Target: a type II toxin-antitoxin system RelE/ParE family toxin from Myxococcota.

Target sequence: MKRTLRVLPDAEAELQSAAMWYEEKRRGLGIEFVAVVDRAFQSVLENPEACPVWRPDRPYRKRLLKRFPYVVFFSVDAATVEIVAVAHAKRRPGYWLDRRR

Starting nanobody, numbered sequentially along the chain: QVQLQESGGGLVQPGGSLRLSCIASGRTSSLNFIGWFRQVPGKERTFVSGISLNTDLTYYVNSVKGRFTISRDRAKNTVYLQMNSLKPEDTAVYYCAAVDLDEEAIYWGQGTQVTVSS

This is the structural model for those sequences.
């Protein structure tokens, strides 16, 4: 448990946009969404290699959220878990691959 | 059961600062997230800022980024919202909310008034 968590700015923006959308649907649903995502981040930090590889030719793994149709995509090395997307399940696969910075 | 108590609201001029506090008491060890909402009369409550109690990640709506800072004191079970560079559009009742995912519960405080006017 020595890795740091890094959330890319575009992934953070996705998280905030989704949270605001849910909050508009029902008061409190947005903060439930954020809390579920945070629990997923903690789970990924604890055991990133338990999460399935997204594609064999790409260095990314995924974590599905249960209550919401979203997927957390991340990469991991010895020092860092990097969250590259908080993606709605219906979005085009790999749309986030251009997030090189 | 969890109780939340807000404090720190008041009247301030544009450009001024206020610091809100949210003290959590009761069965707080299972809480996952604490955040702030605000409500203008006649409109729905909207999210302002929040903090994960597990990872300390912080969250901000775009209109407050750079002006508001959320933090916590773990020993006191207290979450703070430092509000700088306040604008008239920040005028609202501010509510603290806490999430317990395992109990599927959201707890709300009673609110504290923030008024920004010349």
């Amino acid at each position: 448990m020595k890795r740091t968590l890094r959330v890319l700015p575009d992934a953070e923006a996705e998280l905030q946009s989704a949270a605001m959308w849910y909050e508009e649907k029902r008061r409190g649903l947005g903060i439930e969404f954020v809390a579920v995502v945070d629990r997923a981040f903690q789970s990924v930090l604890e055991n990133p290699e338990a999460c399935p590889v997204w594609r064999p030719d790409r260095p990314y793994r995924k974590r599905l959220l249960k209550r919401f149709p979203y997927v957390v995509f991340f990469s991991v090395d010895a020092a860092t878990v990097e969250i590259v997307a908080v993606a709605h399940a219906k979005r085009r696969p790999g749309y986030w691959l251009d997030r090189r910075r | 059961q969890v109780q939340l108590q807000e404090s720190g609201g008041g009247l301030v001029q544009p450009g001024g600062s206020l610091r809100l506090s949210c003290i959590a008491s009761g069965r707080t060890s299972s809480l996952n997230f604490i955040g702030w909402f605000r409500q203008v009369p006649g409109k729905e409550r909207t999210f302002v800022s929040g903090i994960s109690l597990n990872t300390d990640l912080t969250y901000y709506v775009n209109s407050v980024k750079g002006r508001f800072t959320i933090s916590r004191d773990r020993a006191k079970n207290t979450v703070y919202l430092q509000m700088n560079s306040l604008k008239p559009e920040d005028t609202a009742v501010y509510y603290c909310a806490a999430v317990d995912l395992d109990e599927e519960a959201i707890y709300w405080g009673q609110g504290t008034q923030v008024t920004v006017s010349s």

Nothing was measured in the lab: every structure and effect below is a computed prediction.

## Variant 1: F33K

Phe33, in the binder's CDR1, packed against the target's Ile31 and Val34. With F33K, the binder was predicted to underperform the parent by a wide margin, and the substitution was dropped. No reliable binding pose emerged. A charged lysine was probably a poor partner for these two hydrophobic side chains.

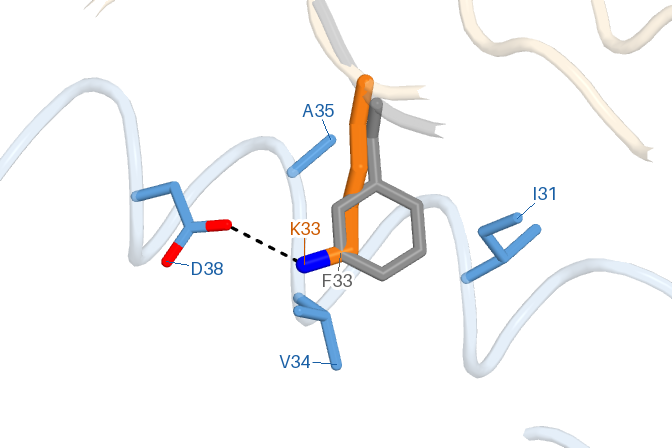
F33K near target Ile31, Val34, Ala35 and Asp38, with the old side chain gray, the new one orange and target residues blue. These views use one predicted model apiece and draw its polar contacts as dashes; only those that persist from model to model count as bonds in the text.

## Variant 2: N32D

Asn32 in CDR1 only grazed the target's Arg39. N32D was modelled as a stronger binder and became the parent. Asp32 formed a salt bridge with Arg39, and neighboring Phe33 gained contact with target Ala35. Adding a negative charge with little change in size likely turned a marginal contact into a useful one.

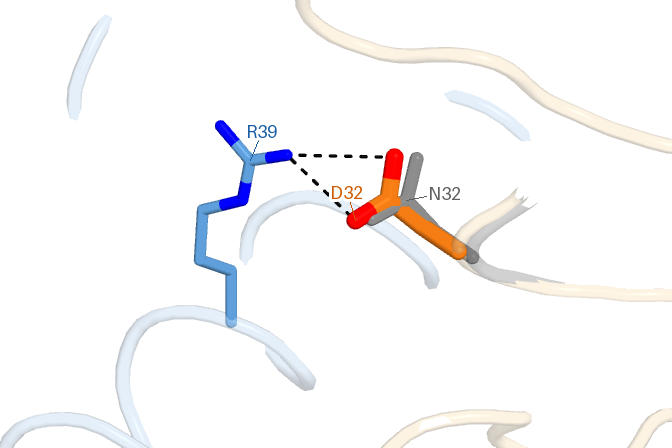
N32D beside target Arg39.

## Variant 3: E104G

Glu104 in CDR3 had no consistent contact with the target. Following E104G, predicted binding was essentially unaltered, and the parent stayed. Glycine made no steady contact either, suggesting that this side chain contributed little.

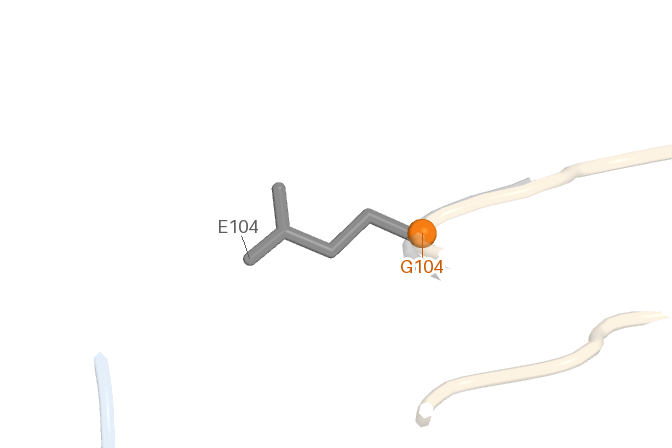
E104G, with no target residue close enough to be drawn.

## Variant 4: N54F and L57I

In CDR2, Asn54 hydrogen-bonded to and packed against target Gln42, while Leu57 lay against Leu5 and Phe41. With N54F and L57I present, the predicted hold tightened greatly, and both were carried forward.

The binder shifted its pose. Phe54 packed against the target's Asp38, Phe41 and Gln42, and Ile57 against Val7 and Glu12. Binder Asp32, Phe37 and Phe47 gained packing on Ala35, Arg27 and Met20, respectively, while Phe33, Arg45 and Thr55 each lost a contact. Covering the helix surface with an aromatic ring plausibly helped, but the two substitutions were not tested separately.

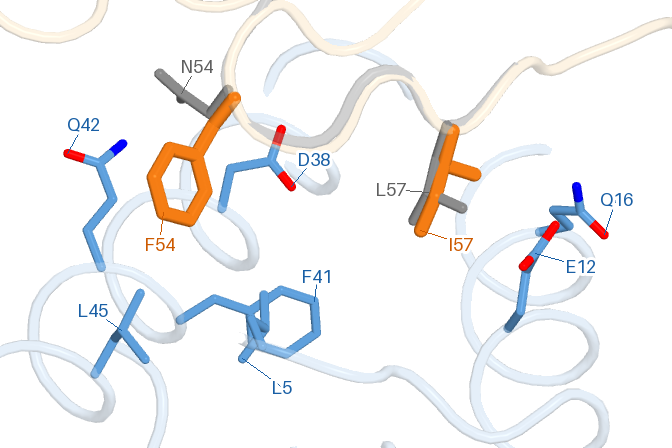
N54F and L57I near target Leu5, Glu12, Asp38, Phe41 and Gln42, with the old binder laid onto the new pose.

## Variant 5: F54W

The parent's Phe54 rested on target Asp38, Phe41 and Gln42. In silico, the affinity of F54W declined, so phenylalanine stayed. Tryptophan kept Asp38 and Gln42 but lost Phe41, perhaps because its larger ring could not settle into the same space.

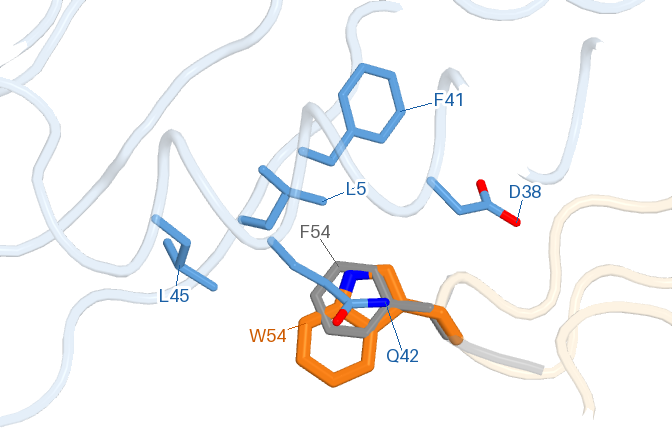
F54W near target Asp38, Phe41 and Gln42.

## Variant 6: T55E

Thr55 in CDR2 packed against target Phe41. Carrying T55E, the binder was expected to attach far less firmly, and the variant was set aside. Glu55 touched target Leu5 instead, and binder Ile57 lost Glu12, although Val99 gained Ala35. A longer, negative side chain probably suited neither the hydrophobic surface nor the nearby target Asp38.

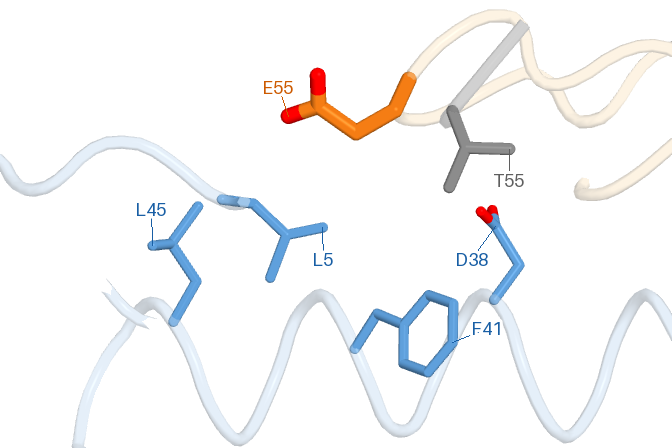
T55E near target Leu5, Asp38 and Phe41.

## Variant 7: F54Q and I106S

Phe54 covered target Asp38, Phe41 and Gln42, whereas Ile106 in CDR3 only brushed Gly28, Ile31 and Glu32. With F54Q and I106S, the binder fell far short of the parent in the prediction, and neither was kept.

Gln54 hardly reached Gln42, and Ser106 remained as peripheral as isoleucine. The pose moved, undoing the packing that binder Asp32, Phe37 and Phe47 had gained in variant 4. Losing the ring seemed the likelier cause, though the pairing left that unproven.

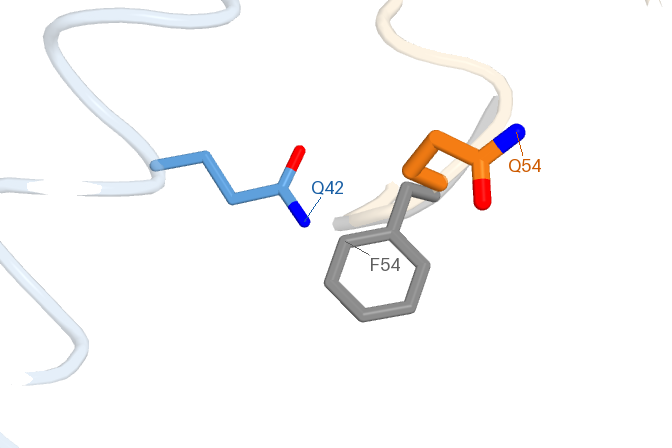
F54Q near target Gln42, with the old binder laid onto the new pose.

## Variant 8: I106H

Ile106 sat loosely beside target Gly28, Ile31 and Glu32. I106H was predicted to be about as effective a binder as the parent and was not adopted. Histidine packed against Gly28 and Glu32 and hydrogen-bonded to Glu32. That bond may have done little more than replace bonds to water.

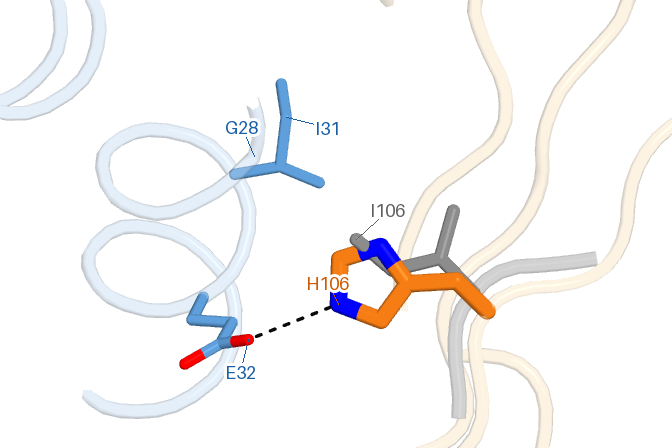
I106H near target Gly28, Ile31 and Glu32.

## Variant 9: Y59H

Tyr59 in CDR2 spanned the target's Leu15, Gln16, Ala19 and Val34. Following Y59H, computed binding was reduced, and tyrosine was retained. Histidine reached only Gln16 and Val34. The smaller, more polar ring apparently covered this largely hydrophobic patch between two helices less well.

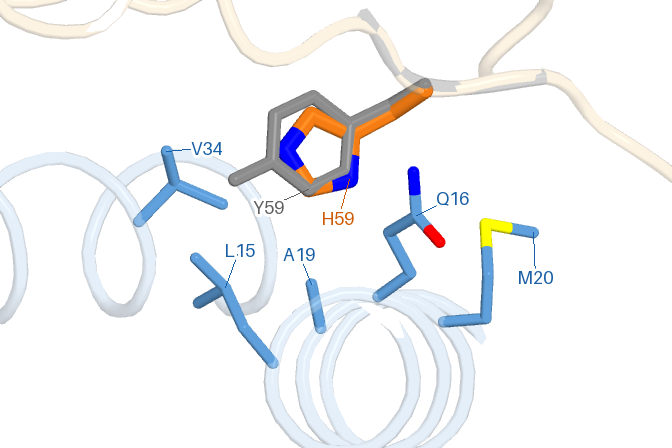
Y59H near target Leu15, Gln16, Ala19 and Val34.

## Variant 10: F54L

Phe54 lay across target Asp38, Phe41 and Gln42. With F54L present, the modelled hold loosened, so the parent stood. Leucine touched the same three residues, but binder Asp32, Phe37 and Leu101 lost packing on Ala35, Arg27 and Val36, respectively. Taken with the tryptophan result, this suggested that phenylalanine's size and flat shape mattered beyond hydrophobicity alone.

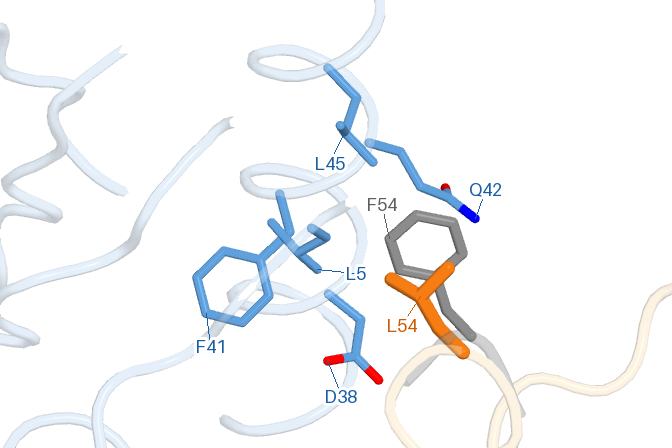
F54L near target Asp38, Phe41 and Gln42.

## Variant 11: F33W

Phe33 contacted target Ile31 and Val34. In silico, the affinity of F33W was on par with the parent's, and it was not carried forward. Trp33 touched only Ile31, which binder Phe47 no longer contacted. Unlike lysine, a second aromatic residue seemed to preserve enough nonpolar cover.

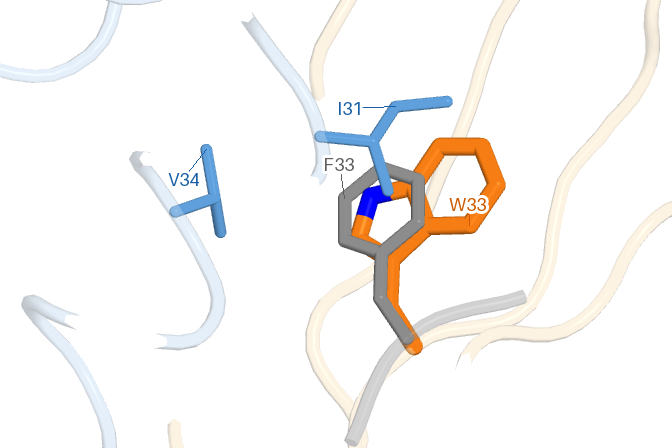
F33W beside target Ile31 and Val34.

## Variant 12: S52G and I57Y

In CDR2, Ser52 hydrogen-bonded to target Asp38, and Ile57 packed against Val7 and Glu12. Carrying S52G and I57Y, the binder was predicted to attach much less firmly, and both were discarded.

Gly52 scarcely met Asp38, while Tyr57 kept Val7 and hydrogen-bonded to Glu12. Some contacts appeared elsewhere, but binder Asp32, Phe37 and Phe47 again lost packing on Ala35, Arg27 and Met20. Glycine's flexibility or tyrosine's bulk could have unsettled the loop, and the two effects could not be separated.

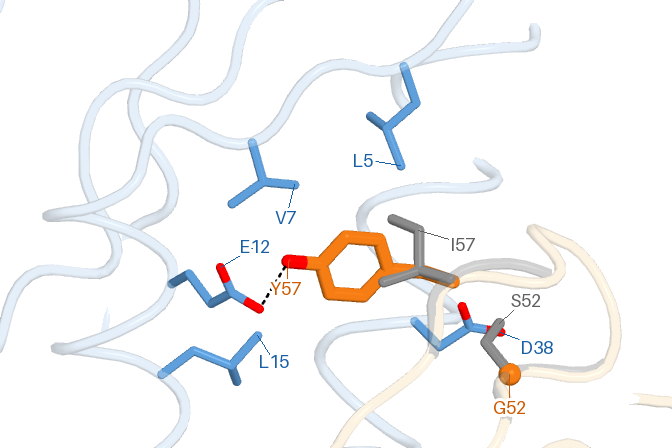
S52G and I57Y near target Val7, Glu12 and Asp38, with the old binder laid onto the new pose.

## Variant 13: Y59R

Tyr59 packed against target Leu15, Gln16, Ala19 and Val34. Y59R underperformed the parent in the prediction and was dropped. Arginine formed salt bridges with Glu12 and Asp38 and still touched Leu15 and Val34, but left Gln16 and Ala19. Despite a few gains elsewhere, the binder's framework lost packing, Phe37 on Arg27 and Phe47 on Met20 and Glu23. The new charge pairs apparently could not replace the fit of the tyrosine ring.

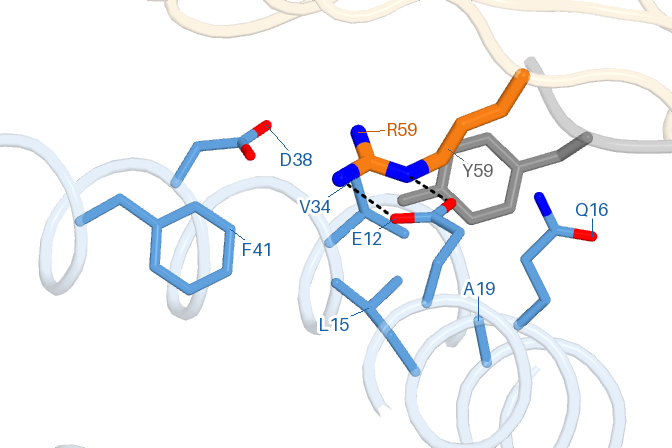
Y59R near target Glu12, Leu15, Val34 and Asp38.

## Variant 14: L101I

Leu101 in CDR3 packed against target Ala35, Val36 and Arg39. L101I was modelled as a similarly effective binder, so leucine stayed. Isoleucine kept Ala35 and Arg39 but lost Val36, suggesting that either branching pattern covered enough of this helix face.

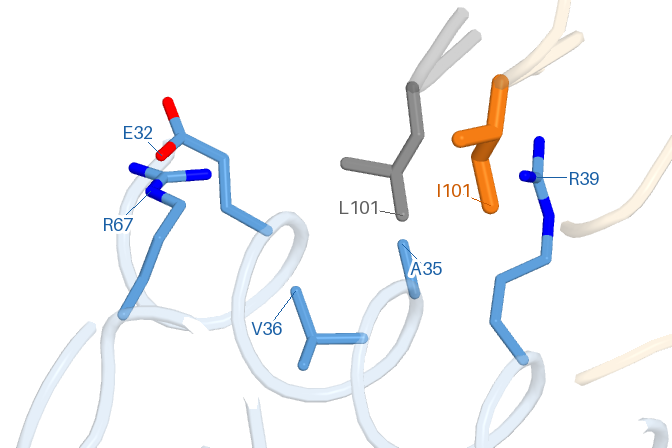
L101I near target Ala35, Val36 and Arg39.

## Variant 15: S52A

Ser52 donated a hydrogen bond to target Asp38. Following S52A, predicted binding was enhanced, and this variant became the parent. Alanine packed against Asp38. Binder Val99 gained Ala35 and Ile106 settled onto Ile31 and Glu32, while Ile57 lost Glu12. The hydroxyl was evidently dispensable, and a compact methyl group may have let the binder seat more closely.

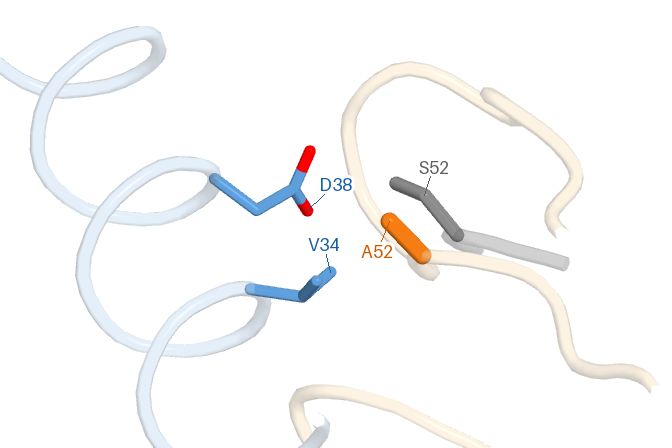
S52A near target Val34 and Asp38.

## Variant 16: I106V

In the new parent, Ile106 packed against target Gly28, Ile31 and Glu32. With I106V present, the predicted hold stayed about the same, and isoleucine was kept. Valine made no persistent contact. As with histidine, the result suggested that this position added little.

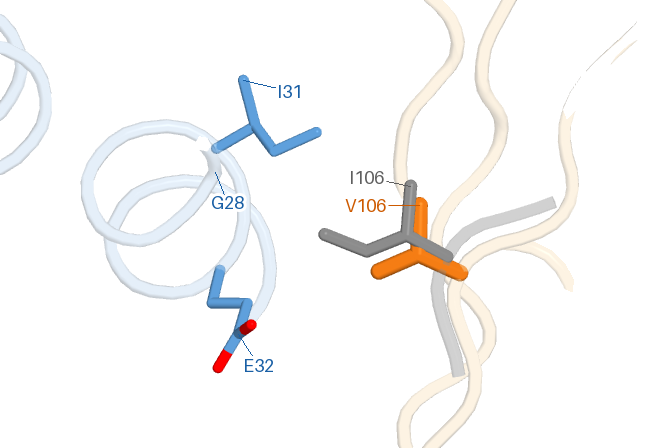
I106V near target Gly28, Ile31 and Glu32.

## Variant 17: T58W

Thr58 in CDR2 hydrogen-bonded through its backbone to target Gln16. In silico, the affinity of T58W declined, and it was not adopted. Trp58 only skimmed Gln16, and binder Phe54 lost Phe41. The bulky side chain may have displaced the loop without gaining any packing of its own.

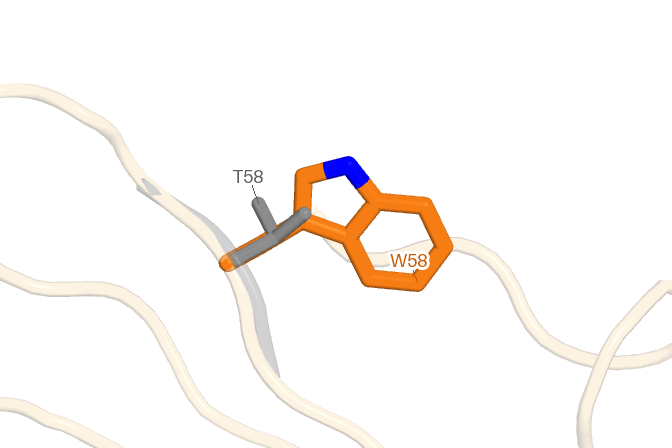
T58W, with no target residue close enough to be drawn.

## The resulting design

The best design was variant 15, carrying N32D, S52A, N54F and L57I. It had a confidently modelled interface and was predicted to bind far better than the starting nanobody.

Final sequence: QVQLQESGGGLVQPGGSLRLSCIASGRTSSLDFIGWFRQVPGKERTFVSGIALFTDITYYVNSVKGRFTISRDRAKNTVYLQMNSLKPEDTAVYYCAAVDLDEEAIYWGQGTQVTVSS

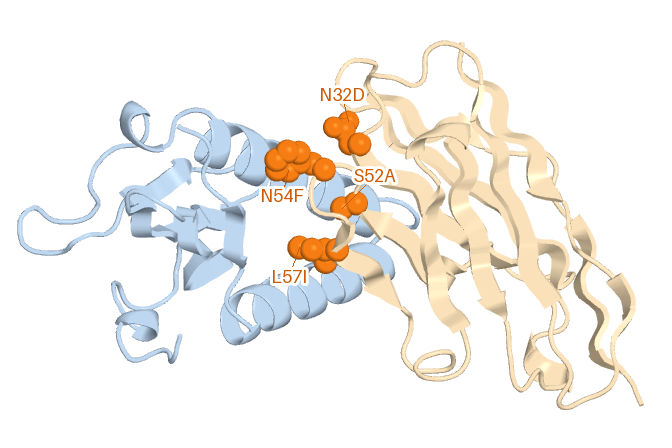
The final complex, with the target pale blue, the binder pale orange and the side chains that differ from the start as orange spheres.

## What the predictions favor

The predictions favored aromatic cover of the target's helices. Binder position 33 took phenylalanine or tryptophan against Ile31, but not lysine. Tyr59 over Leu15, Gln16, Ala19 and Val34 did better than histidine or arginine. Phe54, finally packed on Phe41, Gln42 and Leu45, did better than tryptophan or leucine. Framework Phe37 and Phe47 were never substituted, but their packing on target Arg27 and Met20 was lost in several variants predicted to be weaker.

Negative charge was favored opposite target Arg39, which paired with binder Asp32 and Asp102, while leucine or isoleucine served at nearby position 101. Around target Asp38, small side chains were preferred: alanine at 52, and threonine at 55, which hydrogen-bonded to Asp38 in the final model. Positions 104 and 106 tolerated the single substitutions tried, and the separate contribution of Ile57 remained unresolved.

The predictions argued against glutamate at 55, tryptophan at 58, and giving up well-fitted aromatic packing for polar contacts, even new salt bridges.